# Nanobody variants against a DUF4242 domain-containing protein

The target was a DUF4242 domain-containing protein from Campylobacterales.

Target sequence: MTQLKNISNFVGMEFATFKLKEGITEETMLQIINEVDKNFLQKEEGFLGHCTLKGNDGVYADVAFATTQEKAQEICAKWMENDLALKYIELIDESSVNMTFWNRIK

Starting nanobody, numbered sequentially along the chain: QLQLVESGGGLVQAGGSMRLSCAASGSSSLYAIGWHRQAPGKQRELVAAILLDVTFYDDSVKGRFTISRDNTKNTVYLQMNSLKVEDTAVYYCARRLVEGGEIKDYWGQGTQVTVSS

The two are predicted to dock like this:
Amino acid sequence: MTQLKNISNFVGMEFATFKLKEGITEETMLQIINEVDKNFLQKEEGFLGHCTLKGNDGVYADVAFATTQEKAQEICAKWMENDLALKYIELIDESSVNMTFWNRIK
Amino acid sequence: QLQLVESGGGLVQAGGSMRLSCAASGSSSLYAIGWHRQAPGKQRELVAAILLDVTFYDDSVKGRFTISRDNTKNTVYLQMNSLKVEDTAVYYCARRLVEGGEIKDYWGQGTQVTVSS
Repeated sequence: MTQLKNISNFVGMEFATFKLKEGITEETMLQIINEVDKNFLQKEEGFLGHCTLKGNDGVYADVAFATTQEKAQEICAKWMENDLALKYIELIDESSVNMTFWNRIK
Repeated sequence: QLQLVESGGGLVQAGGSMRLSCAASGSSSLYAIGWHRQAPGKQRELVAAILLDVTFYDDSVKGRFTISRDNTKNTVYLQMNSLKVEDTAVYYCARRLVEGGEIKDYWGQGTQVTVSS
């Protein structure tokens, strides 16, 4: 199954931007994101995939695609109960986070 | 060491309002805090949570309860409106976090909310 087929039917999207805490490397973040993907997100109903993006000035984005916006929000809420997701959140500079939810219109 | 202290509970008439506070002390952030409640003879249940800027509410409290945070005071609030007798419970705030590479659960001592008819 290709990456494009994985998200072809998405309607909901979560889009978060953030910076890492001082001293945290991109490599460390990606290792934990991979664990979250394999052991949490891939098991969630309505999850279609996600990608991690790198921007300018040390900014990252995490974009998650779901069957509905409601499912994207439900998956995000379940992060509070997941041990791997908590380990990922601890790498992030909390004051830098901006998180929004979107509906696909085209 | 993270410590969570709830306050603001007490007796209130049905239809009334009450605000609970969860003050955190120690080196931890407040980005993933949940409010739970336990009614007599029942299991503890999550009623509201805040993760970063995203909030979650159990269906039984949607539209009536609002969770919020004030990072300058290291405090999370639960505003409870239109209270029902069924909301009577001990309310706990809780946080999961990583310490020393391990996941640890922290719970407050609880604050009693009693809703009288």

All complexes were modelled, and all binding outcomes were predicted from them rather than measured.

## CDR1 and CDR2 near target E94

Step 1. With S to F at position 29, predicted binding came out about equal to that of the reference, the best design so far, which remained the starting nanobody. This CDR1 serine had hydrogen-bonded to target E94, whereas phenylalanine only rested against it, suggesting that the bond was dispensable.

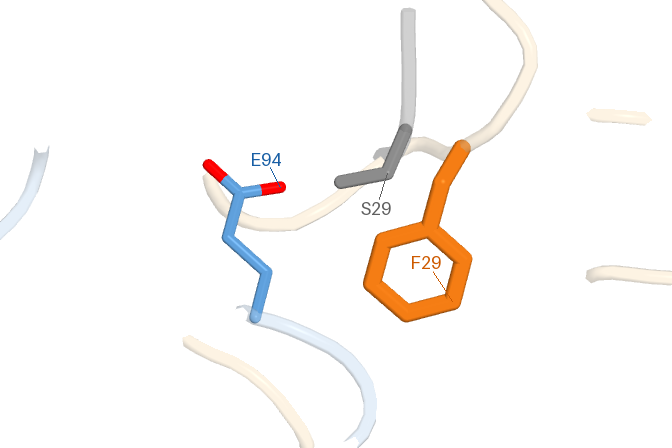
S to F at binder position 29 beside target E94, with the old binder laid onto the new pose, the old side chain gray, the new one orange and the target residue blue. These views use one predicted model apiece and draw its polar contacts as dashes; only those that persist from model to model count as bonds in the text.

Step 2. L to F at position 52, compared with the reference, produced tighter predicted binding and was carried forward. This CDR2 residue kept its contacts with target V97 and M99 and now reached E94, although binder L51 lost target W79 and I89, and binder V54 lost target C76. The broad ring probably covered this largely nonpolar patch better than leucine.

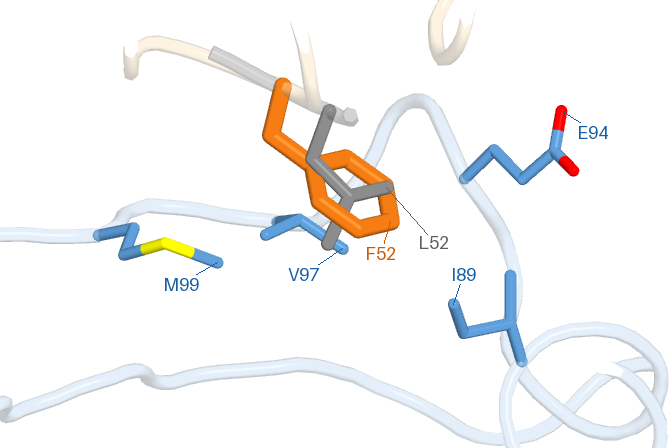
L to F at binder position 52, with target I89, E94, V97 and M99.

## The base of CDR3

Step 3. What R to Y at position 95 did to predicted binding was weaken it, so arginine stayed. Neither side chain touched the target consistently in these models, leaving the result unexplained by contacts.

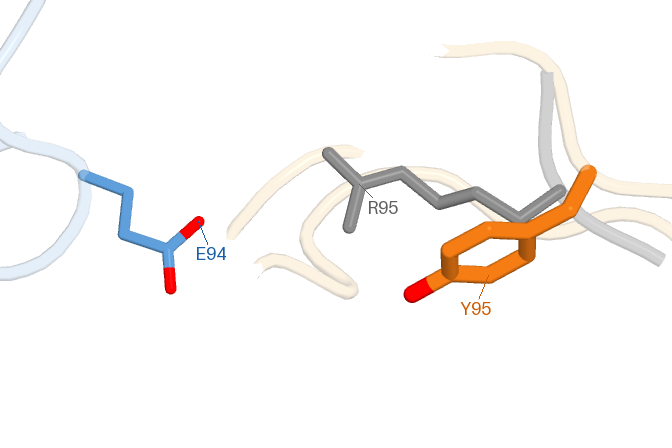
R to Y at binder position 95, with target E94.

## The surface around target M80 and M99

Step 4. Versus the reference, the variant with A to I at position 32 was predicted to be the stronger binder, and it became the reference. Alanine in CDR1 had only grazed target M80, while isoleucine lay against both M80 and I89. The larger hydrophobic side chain plausibly filled spare room there. Binder D53 also gained a hydrogen bond to the target M99 backbone.

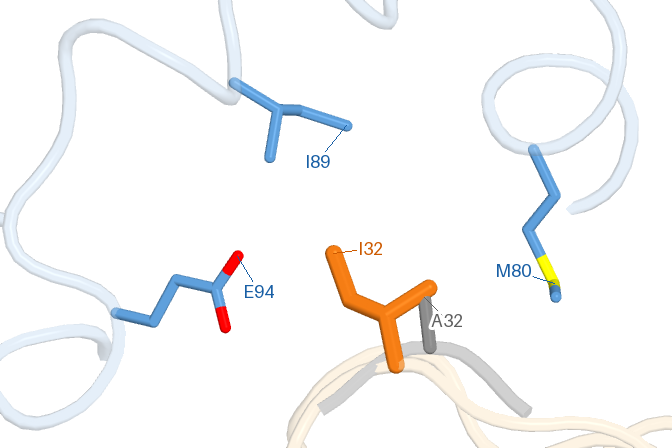
A to I at binder position 32, with target M80, I89 and E94.

Step 5. Scoring D to I at position 53 suggested poorer predicted binding, and the mutation was dropped. Isoleucine touched target M99, but its side chain could not replace aspartate's hydrogen bond to that residue's backbone. Binder R96 also lost a salt bridge with target E81. This CDR2 position appeared to need a polar group.

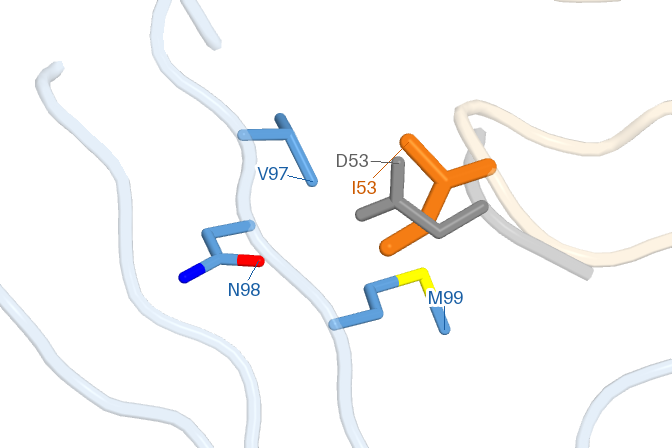
D to I at binder position 53, with target V97, N98 and M99.

Step 6. With I to E at position 32, predicted binding came out far weaker than for the reference, which kept isoleucine. Glutamate gave up the packing against target M80 and I89 and put a negative charge near target E94, probably adding repulsion to the loss of hydrophobic contact. Binder D53 lost its bond to the target M99 backbone, and binder R96 its salt bridge with target E81.

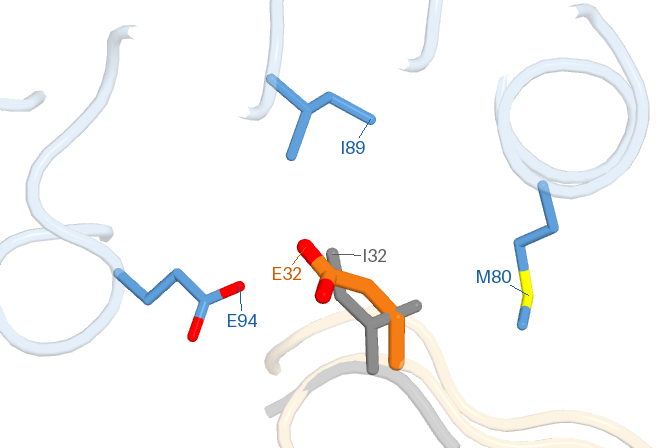
I to E at binder position 32, with target M80, I89 and E94.

Step 7. V to Y at position 54 produced predicted binding roughly equivalent to the reference and was not kept. Valine had touched target M99 and F101. Tyrosine retained F101, reached C76 and Q73, and hydrogen-bonded to the latter, while binder L51 picked up target M99. The rearranged CDR2 contacts brought no evident advantage.

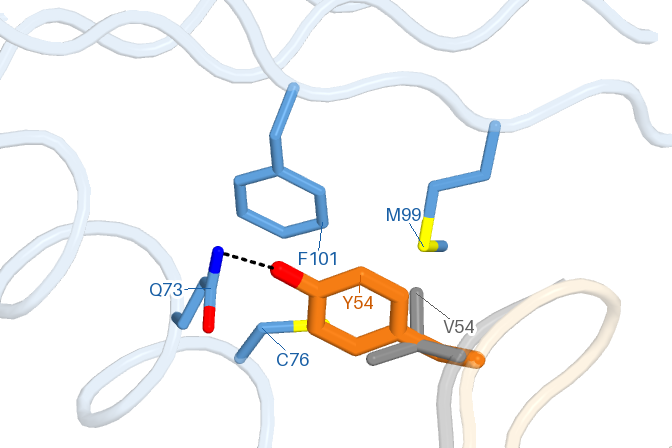
V to Y at binder position 54, with target Q73, C76, M99 and F101.

Step 8. The effect of F to I at position 52 was to weaken predicted binding greatly, so phenylalanine stayed. Isoleucine still touched target E94, V97 and M99, but the hydrogen bond from binder D53 to target M99 and the salt bridge from binder R96 to target E81 disappeared. Since leucine had also ranked below phenylalanine, the ring's size and flatness probably mattered beyond hydrophobicity alone.

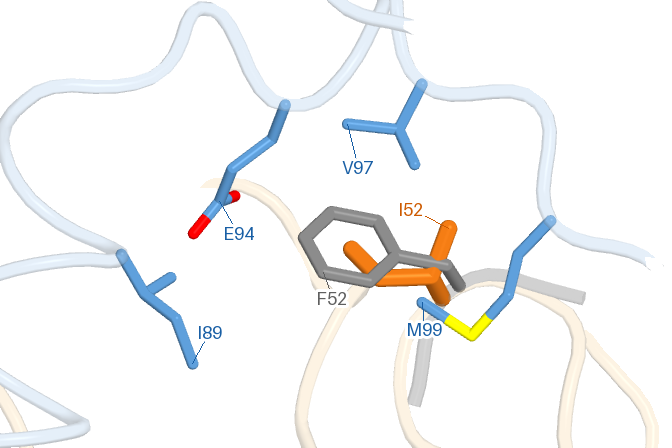
F to I at binder position 52, with target I89, E94, V97 and M99.

Step 9. Versus the reference, the variant with F to G at position 52 was predicted to be a far weaker binder and was discarded. Glycine removed the side chain that had covered target E94, V97 and M99. The complex could not be modelled reliably, so no new contacts could be assigned.

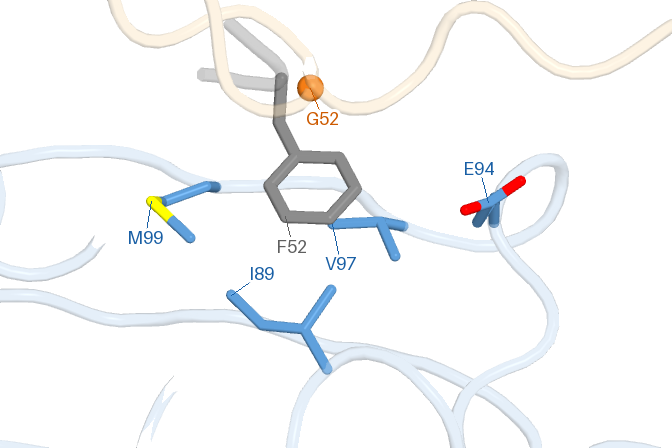
F to G at binder position 52, with target I89, E94, V97 and M99.

## The strand at target N98 and the helix around target E90

Step 10. Scoring D to N at position 53 together with V to N at position 98 suggested better predicted binding, and both entered the reference. Binder N53 kept the bond to the target M99 backbone, added one to target N98, and packed against both residues. In CDR3, binder N98 touched target L86, K87 and E90, as valine had.

Elsewhere, binder L51 gained contact with target M99, the binder G100 backbone bonded to target E90, and binder R96 traded its salt bridge with target E81 for packing. An amide, able to donate and accept hydrogen bonds, may have suited the target strand, but neither mutation was tested alone, so neither could take the credit.

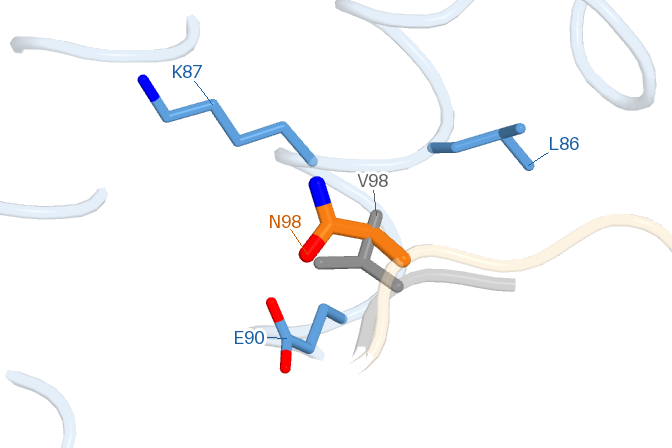
V to N at binder position 98, with target L86, K87 and E90.

Step 11. With I to A at position 32, predicted binding came out weaker than for the reference, and isoleucine was retained. Alanine touched target M80 but fell short of I89. Binder Y31 shifted from target S95 to I89, binder L51 lost target C76, and binder R95 lost a salt bridge that the reference made with target E94. This reversal again pointed to the value of nonpolar bulk at position 32.

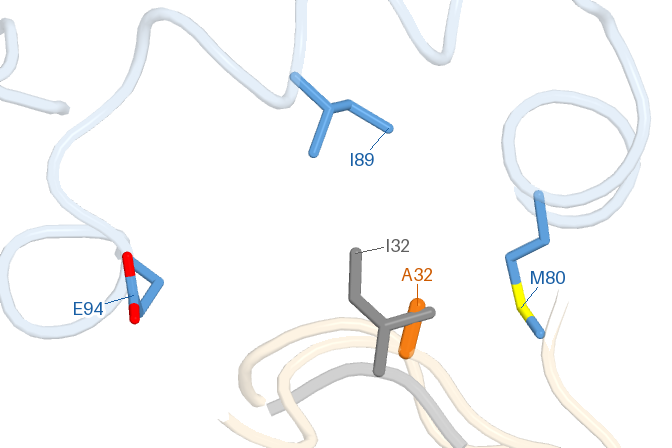
I to A at binder position 32, with target M80, I89 and E94.

Step 12. N to H at position 98 plus G to H at position 101 produced about equivalent predicted binding, and the reference stood. Binder H98 still lay against target L86 and K87, and met E90 through a hydrogen bond instead of packing. Binder G101 had only brushed target E90, and histidine there found no lasting partner.

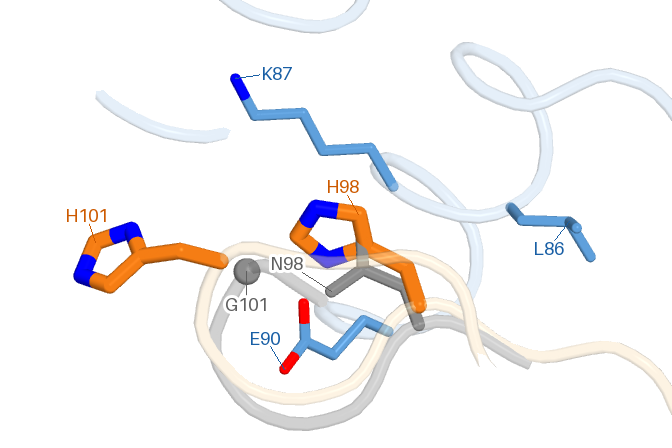
N to H at binder position 98 and G to H at position 101, with target L86, K87 and E90.

Step 13. What I to Y at position 103 did to predicted binding was weaken it, so it was set aside. Both side chains touched target D83 and L86. With tyrosine, however, binder N98 lost target L86 and K87, and the binder G100 backbone lost its bond to target E90. The bulky ring may have nudged CDR3 away from the helix.

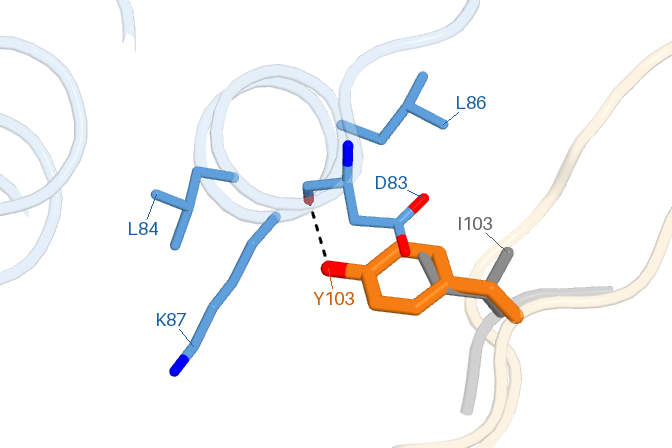
I to Y at binder position 103, with target D83, L84, L86 and K87.

## The flanks of the binding site

Step 14. Versus the reference, the variant with F to M at position 56 was predicted to be about as good a binder and was not adopted. The CDR2 phenylalanine had spanned target Q73, C76 and A77, while methionine touched only A77. The ring's extra coverage apparently contributed little.

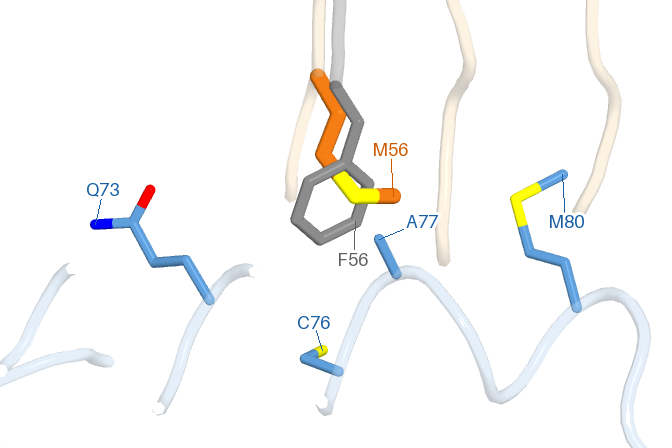
F to M at binder position 56, with target Q73, C76, A77 and M80.

Step 15. Scoring Y to R at position 31 suggested essentially unchanged predicted binding, so tyrosine remained in CDR1. It had rested against target E94 and S95. Arginine kept the E94 contact and hydrogen-bonded to the backbone of target E94 and V97, gains perhaps offset by the cost of ordering a long, flexible side chain.

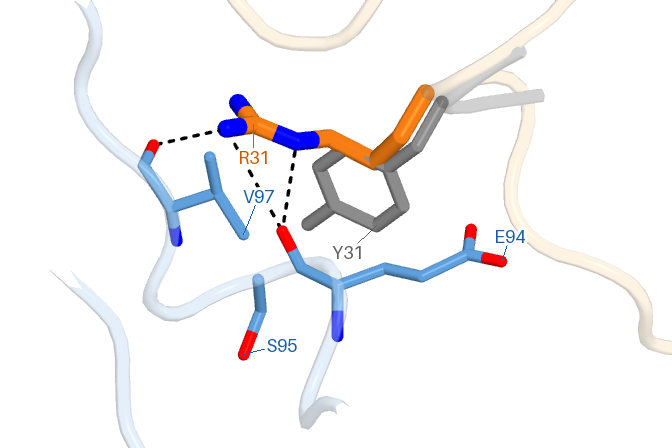
Y to R at binder position 31, with target E94, S95 and V97.

Step 16. With V to I at position 54 and E to H at position 99, predicted binding came out about equal to the reference, and neither was kept. Isoleucine touched target M99 and F101 just as valine had, and binder position 99 only skimmed target E90 either way. Binder N98 gained a bond to the target D83 backbone but lost E90, binder F56 lost target Q73, and binder I103 lost target L86.

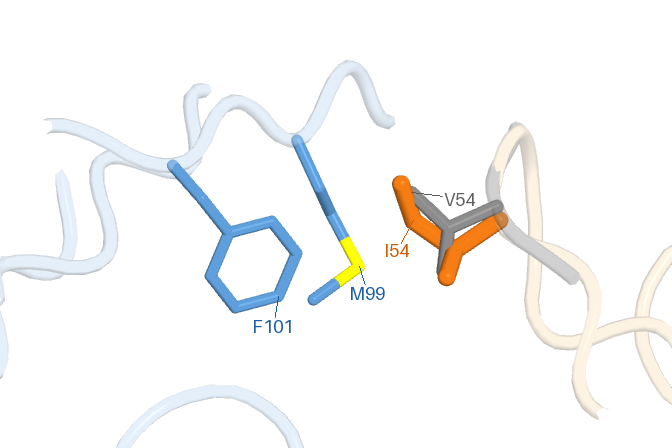
V to I at binder position 54, with target M99 and F101.

Step 17. I to T at position 103 produced roughly equivalent predicted binding, leaving the reference unchanged. Threonine replaced packing against target D83 and L86 with a hydrogen bond to D83. Binder R96 exchanged its salt bridge with target D83 for a bond to the target E81 backbone, and binder N98 and G100 lost their contacts with target E90. The new polar contacts may have balanced those losses.

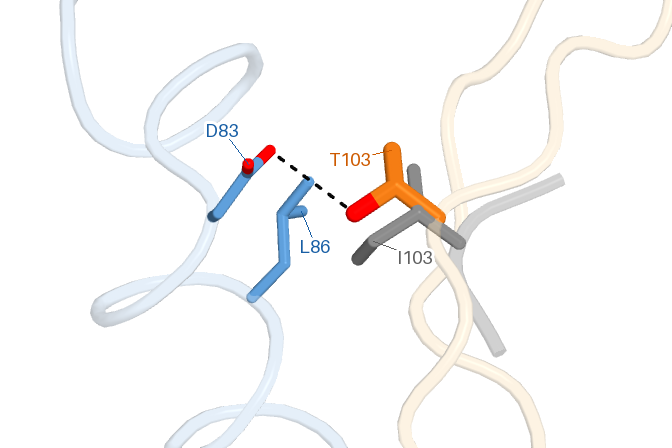
I to T at binder position 103, with target D83 and L86.

## The interface as a whole

The best design was the reference from step 10, predicted to bind far better than the start, with a confidently modelled interface. It carried A to I at position 32, L to F at position 52, D to N at position 53 and V to N at position 98.

Final sequence: QLQLVESGGGLVQAGGSMRLSCAASGSSSLYIIGWHRQAPGKQRELVAAILFNVTFYDDSVKGRFTISRDNTKNTVYLQMNSLKVEDTAVYYCARRLNEGGEIKDYWGQGTQVTVSS

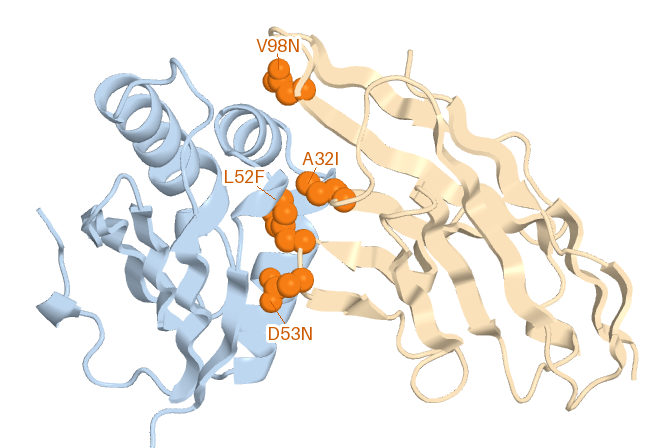
The whole final complex, with the target pale blue, the binder pale orange and the side chains that differ from the start as orange spheres.

The predictions favored a binder anchored by a sizeable aliphatic side chain at position 32, against target M80 and I89, and an aromatic ring at position 52, against target I89, E94, V97 and M99. They preferred a hydrogen-bonding residue at position 53 facing the target strand, with asparagines at binder positions 53 and 98 favored as a pair. Binder R95 and R96 met target E94 and D83 in salt bridges, though only R95 was tested. Binder positions 29, 31, 54 and 56 tolerated the alternatives tried, and position 103 accepted isoleucine or threonine.

In the binder, the predictions argued against alanine or especially a negative charge at 32, loss of the ring at 52, a purely hydrophobic side chain at 53, and tyrosine at 95 or 103.